# Minibinder against PTS sugar transporter subunit IIA from Anaerofustis

Target sequence: MDKDINNILSLETIDVRDLQIENKDNLFKTMAGMFYDAGCIKNEIAFIEALYKREKSGSTYMGNGLAVPHGKSDTVVKPSIAFIRFKPFIYDKEDNEEAEIALMLAIPSSTEQKEYIGMLANITRLFLDEEFLVKLKTEKDKNIILNEFKDRYKNI

Starting binder: MNRKDKYILKTLLHALRFAMRIIDEFGDDRDDLADFRDSVVKEASKVRPEADDYVDNIIYVFDKFANGDYEESDDEIRRLLKKIDK

This is the structural model for those sequences.
Amino acid sequence: MDKDINNILSLETIDVRDLQIENKDNLFKTMAGMFYDAGCIKNEIAFIEALYKREKSGSTYMGNGLAVPHGKSDTVVKPSIAFIRFKPFIYDKEDNEEAEIALMLAIPSSTEQKEYIGMLANITRLFLDEEFLVKLKTEKDKNIILNEFKDRYKNI
Amino acid sequence: MNRKDKYILKTLLHALRFAMRIIDEFGDDRDDLADFRDSVVKEASKVRPEADDYVDNIIYVFDKFANGDYEESDDEIRRLLKKIDK
């Protein structure tokens, strides 16, 4: 069950320094590196390939400056999420939409479709609270960000 | 429609779009969306009465997707998102 966010998000996969990422390629490399350094994936190149495979089927922009890139791959050790904040850039070129935060999902290949949809449902419920989104865009302490995820995830 | 209602509906429409793409890419059982659809409809129904057309449109999108019309479903979501911004 994916109700315990402590198993999928840690301080090692949160970065709130407002990095200058510039484009989707650099975003994917940065966040795959975070997953790799945290032991969430075993192969950065394989995971980035899974991210682009998903991107081919349509935008991962979730509106309001939030991108939710995700990939399902054999290289993923366990379901994991990473959060990064960055200076805005055009993330969704088709609809000309900027992103300034990303929540990346790493999904093991063994994950059943229903479980994957359930993770998306939980993420959606988190972001129905606009105040949470505003906090993610402005908070400078990643410990506070982690605690906000934990507290809100319990209540969805 | 006020800004908070627009925010909620846009978030729900994007989430539905993501779920449809997951099923289209990996699944052959479109009924796996049923619980998610019910959640989306429930949250959309809490938005003020002038958003009732969006609830009907969300149900329509899901019905088209369930019948294998992914592209039509996605096109409709795009239209609804643009309509909200007006």

All structures and binding effects here are computed, not measured.

## The patch around target Leu128

The first variant is Thr11Trp, and relative to the starting binder, predicted binding is about unchanged. Thr11, on binder helix 1, rests against target Phe127 and Leu128. Tryptophan also reaches target Met62, Leu66, Ile123 and Thr124, but binder Tyr7 loses packing against Phe127 and Leu128, which may cancel the benefit.

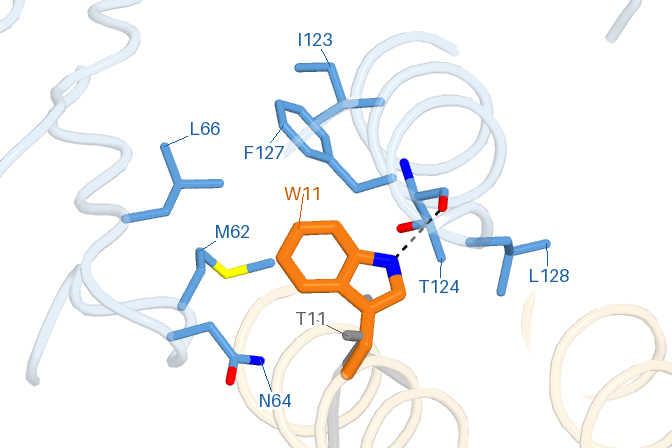
Thr11Trp near target Met62, Phe127 and Leu128, with the old side chain gray, the new one orange and target residues blue. Here and below, any dashes link polar atoms that lie close in one sampled model; the text counts only contacts that most of the models share.

Compared with the starting binder, Thr11Val shows a predicted gain in affinity. Valine touches the same target residues, Phe127 and Leu128. It replaces threonine's hydroxyl with a methyl, which probably suits these nonpolar neighbors without adding bulk. This variant becomes the template, the best design so far and the basis for further mutations.

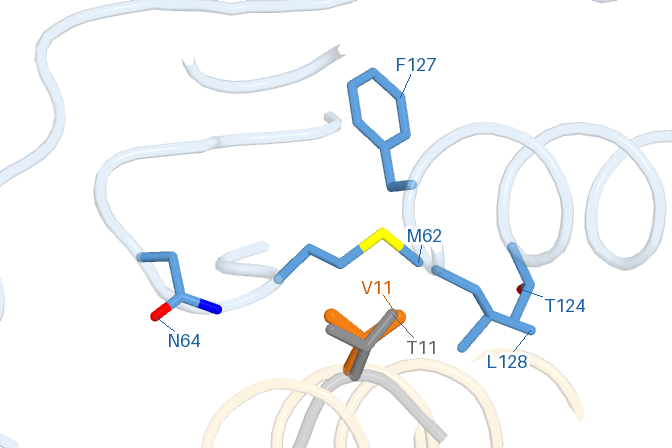
Thr11Val beside target Phe127 and Leu128.

With Tyr7Ser + Asp29Glu, the modelled association seems to hold. Serine gives up tyrosine's packing against target Leu128, Glu130 and Leu133 but hydrogen-bonds to Asn64. In the binder loop, Glu29 loses the backbone hydrogen bond to target Gln113. The template stays, and the tie suggests that position 7 can do without a ring.

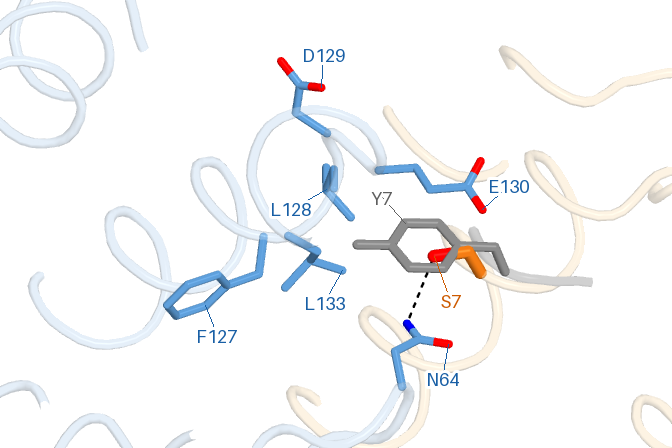
Tyr7Ser among target Asn64, Leu128, Glu130 and Leu133.

## Along the faces of binder helices 1 and 2

For Tyr7Met + Ile22Asn, predicted binding improves on the template. Met7 retains tyrosine's packing and trades a hydrogen bond to the target Phe127 backbone for one from its own backbone to Asn64. Ile22 lay against target Tyr116 and Ile117, whereas Asn22 hydrogen-bonds to Arg54, His70 and Tyr116. An amide plausibly suits those polar groups, though neither mutation is tested alone. Both enter the template.

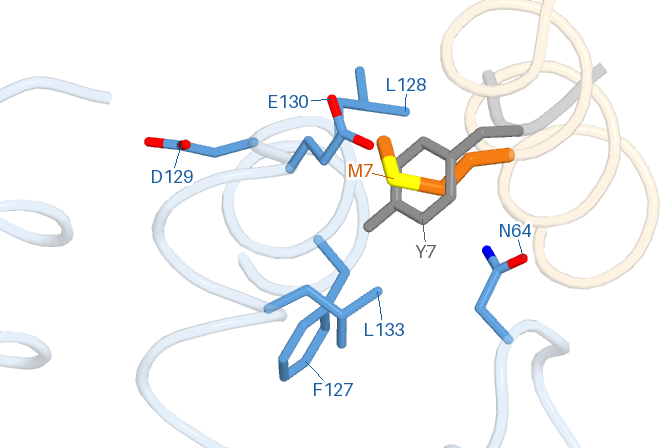
Tyr7Met among target Asn64, Leu128, Glu130 and Leu133.

Compared with the template, Lys4Met + Ala15Gly shows a large predicted loss of affinity. The variant has no reliable placement on the target. Lys4 only grazed target Glu130, while Ala15 sat against Thr124. Glycine removes that methyl contact and may loosen helix 1, but the lost lysine could also matter.

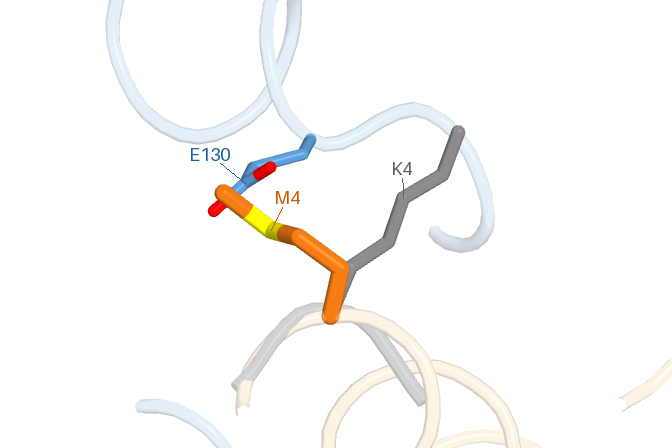
Lys4Met near target Glu130, with the variant laid onto the earlier design's pose.

With Ala19Gly + Phe36Leu, the modelled association seems to deteriorate sharply. Again the binding position is uncertain. Ala19 lay just within reach of target Ile117 and Leu120, and Phe36, on helix 2, covered both along with Ala121. Shrinking the two side chains may leave this hydrophobic surface poorly filled.

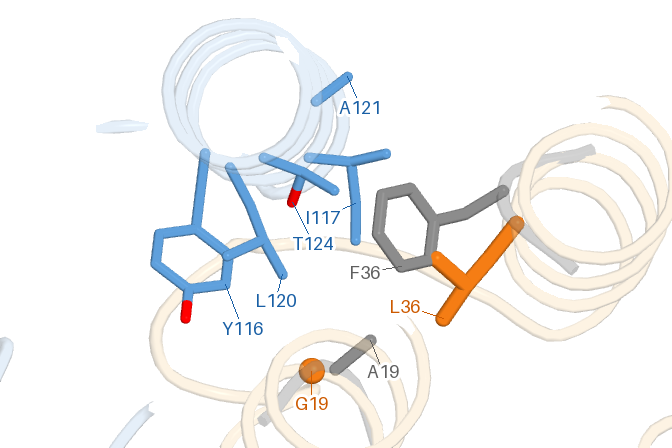
Phe36Leu and Ala19Gly near target Ile117, Leu120 and Ala121, with the variant laid onto the earlier design's pose.

For Ile8Leu + Phe26Thr, predicted binding falls far below the template's. No dependable complex emerges. Ile8 only brushed target Leu128, but Phe26 nestled among His70, Lys72, Ile107 and Tyr116. Threonine is probably too small to replace the ring, although Leu8 may share responsibility.

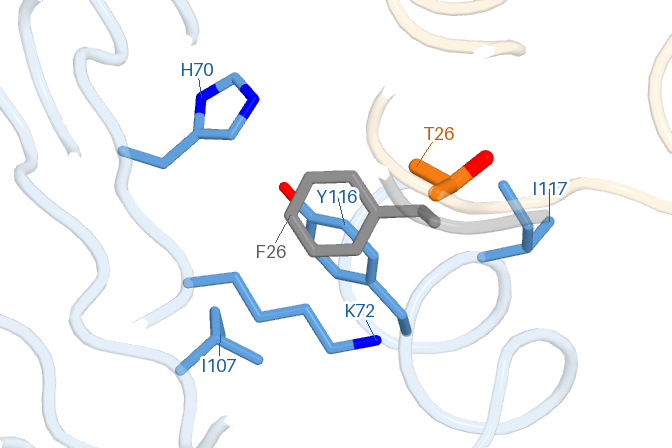
Phe26Thr beside target His70, Lys72, Ile107 and Tyr116.

## The polar region around target Arg54

Compared with the template, Asn22Gln shows a predicted loss of affinity. Glutamine still touches target Tyr116 but loses asparagine's hydrogen bonds to Arg54, His70 and Tyr116. Binder Phe26 also loses contact with target His70 and Lys72. The extra methylene apparently puts the amide out of register with its partners.

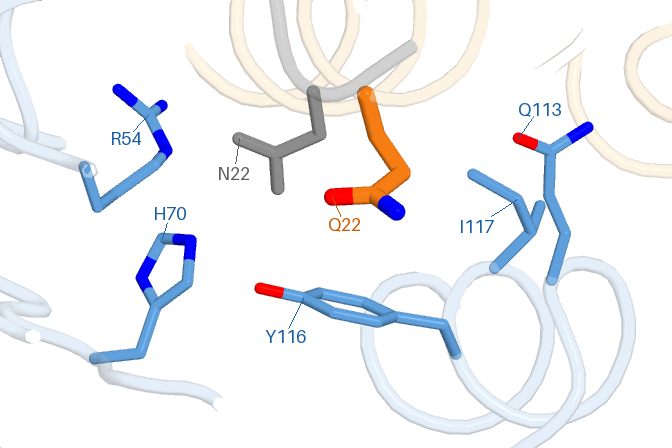
Asn22Gln beside target Arg54, His70 and Tyr116.

With Ala15Glu + Phe18Leu, the modelled association seems to weaken greatly. The binder adopts a different pose. Ala15 touched target Thr124, and Phe18 lay among Thr60, Tyr61, Met62, Val68, His70 and Leu120. Now Glu15 forms a salt bridge with target Arg54, and Leu18 meets Lys53 and Arg54. A large charged group may not fit alanine's old site, though the two effects cannot be separated.

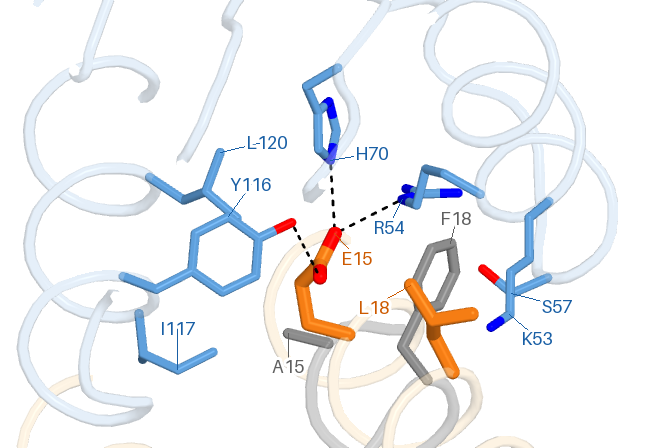
Phe18Leu and Ala15Glu near target Lys53, Arg54 and Tyr116, with the old binder laid onto the new pose.

For Lys10Arg + Arg21Gln, predicted binding improves on the template. Lys10 hardly reached the target, whereas Arg10 hydrogen-bonds to Asn64. Gln21 gives up a salt bridge with target Glu94, stays against Gly58, and hydrogen-bonds to Arg54, which may prefer a neutral neighbor. Binder Phe26 also gains contact with target Thr111 and Gln113. Both mutations join the template, their separate contributions unknown.

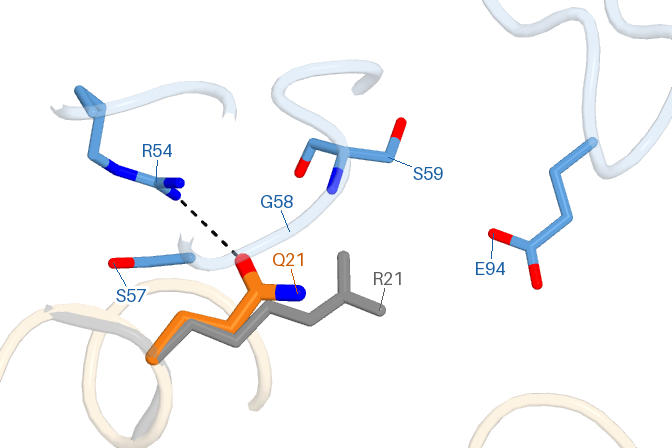
Arg21Gln near target Arg54, Ser57, Gly58 and Glu94.

## Around target Gln113 and Tyr116

Compared with the template, Asp32Leu shows a predicted loss of affinity. Asp32, on helix 2, only skirted target Gln113, Lys114 and Ile117, and leucine presses against them. However, binder Glu25 swaps its salt bridge from target Lys53 to Lys72, and Asn22 loses packing against Tyr116. The added contact may disturb the fit nearby, and a negative charge may simply suit Lys114 better.

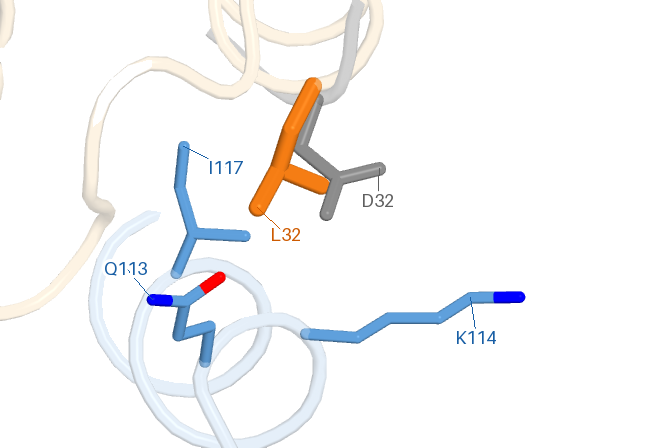
Asp32Leu beside target Gln113, Lys114 and Ile117.

With Phe26Leu + Asp32Pro, the modelled association seems to deteriorate severely. Leu26 touches target Gln113 and Ile117 but loses the ring's contacts with Lys72, Ile107, Thr111 and Tyr116. Pro32 meets target Lys114 and Ile117, while binder Asn22 loses its hydrogen bonds to Arg54 and His70. Both the missing ring and proline's constraint on the backbone could contribute.

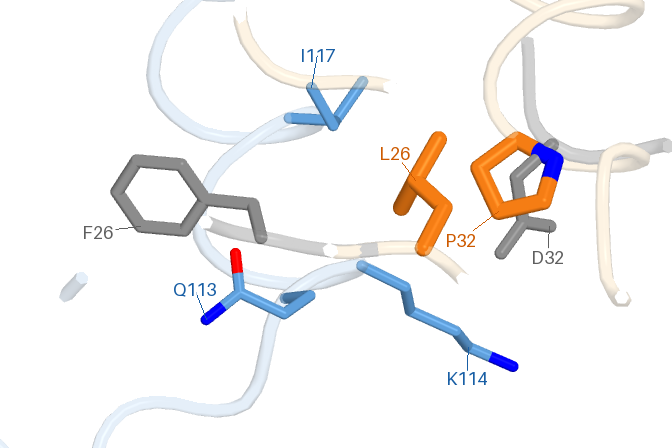
Phe26Leu and Asp32Pro near target Gln113, Lys114 and Ile117, with the old binder laid onto the new pose.

For Phe18Ile + Tyr70Phe, predicted binding stays about level, so the template is retained. Of phenylalanine's target contacts, Ile18 keeps only Thr60 and Leu120. Binder position 70, on helix 4, has no steady contact before or after. The contacts do not explain this tolerance, but it suggests that the ring at position 18 is replaceable.

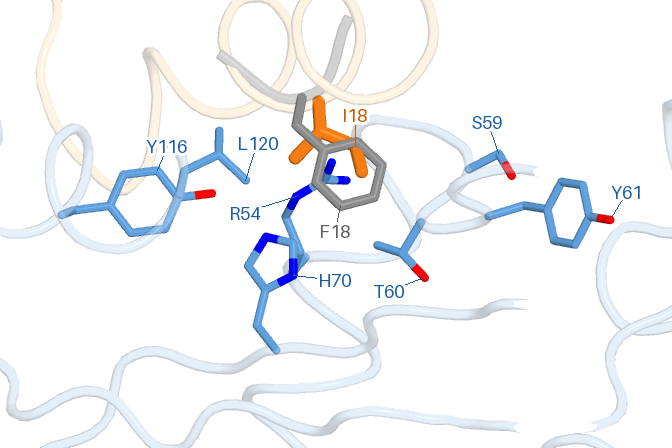
Phe18Ile near target Thr60, Tyr61, His70 and Leu120.

Compared with the template, Phe26Met shows a predicted loss of affinity. Methionine touches only target Gln113, losing the backbone hydrogen bond to it and the packing against Lys72, Ile107, Thr111 and Tyr116. This isolated mutation supports the inference that the site needs a broad, rigid ring as well as hydrophobicity.

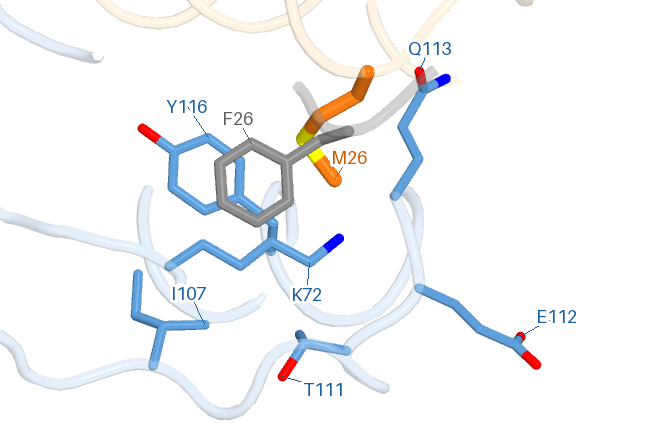
Phe26Met among target Lys72, Ile107, Gln113 and Tyr116.

## Beside the target loop at Tyr61 and Met62

With His14Leu, the modelled association seems to weaken drastically. The binder has no well-defined position on the target. His14, on helix 1, hydrogen-bonded to the backbone of target Tyr61 and lay against Tyr61 and Met62. Leucine's side chain cannot make that bond, which probably helps anchor the helix.

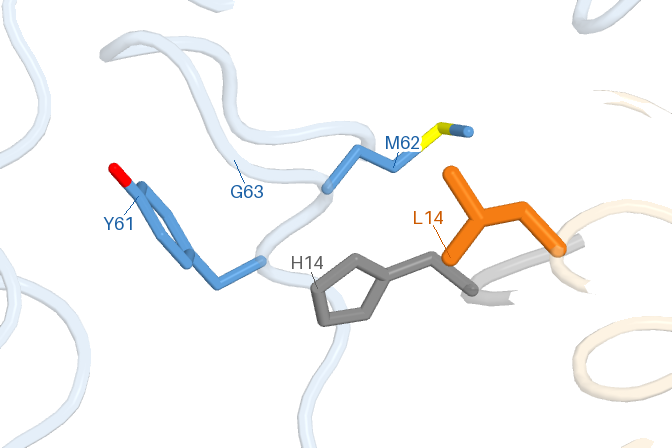
His14Leu beside target Tyr61, Met62 and Gly63.

For Val11Leu + Lys82Ser, predicted binding deteriorates relative to the template. Leu11 keeps valine's contacts with target Thr124, Phe127 and Leu128 and adds Met62. On helix 4, Ser82 loses lysine's marginal contact with target Asp95. As with tryptophan, a longer reach from position 11 brings no evident benefit, though the lost positive charge could account for the decline.

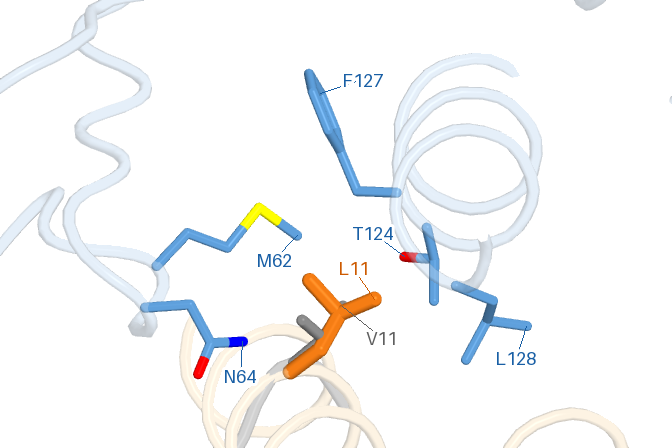
Val11Leu among target Met62, Thr124, Phe127 and Leu128.

## The whole interface

The best design carries Tyr7Met + Lys10Arg + Thr11Val + Arg21Gln + Ile22Asn. It is predicted to bind far better than the starting binder, with a confidently modelled interface.

Final binder: MNRKDKMILRVLLHALRFAMQNIDEFGDDRDDLADFRDSVVKEASKVRPEADDYVDNIIYVFDKFANGDYEESDDEIRRLLKKIDK

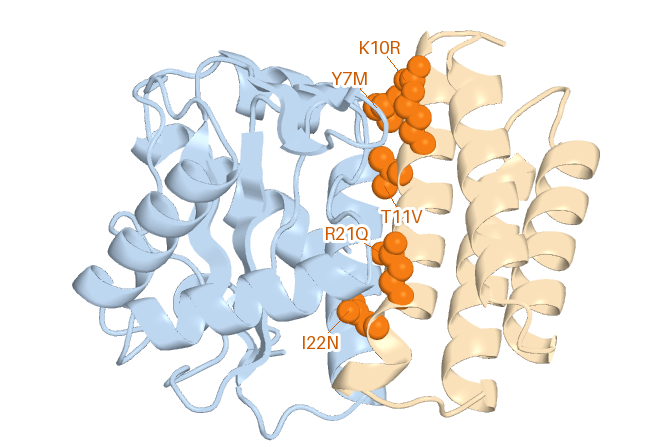
The final complex, with the target pale blue, the binder pale orange and side chains that differ from the start as orange spheres.

The predictions favor a binder whose helix 1 alternates nonpolar packing with well-placed hydrogen bonds. The clearest preferences are compact, nonpolar Val11 against target Phe127 and Leu128, His14 at the Tyr61 backbone, the short amide of Asn22 among Arg54, His70 and Tyr116, and aromatic Phe26 beside Ile107 and Tyr116.

Paired mutations give weaker support to Met7 and Arg10 near target Asn64, Gln21 beside Arg54, small Ala15 against Thr124, and Ala19 and Phe36 over Ile117 and Leu120. Position 18 covers a broad surface but appears to tolerate isoleucine.

The predictions argue against leucine at position 14, a longer amide at 22, nonaromatic replacements at 26 and nonpolar replacements for Asp32. Glycine at 15 or 19 and glutamate at 15 also look risky, although each appears only in a pair.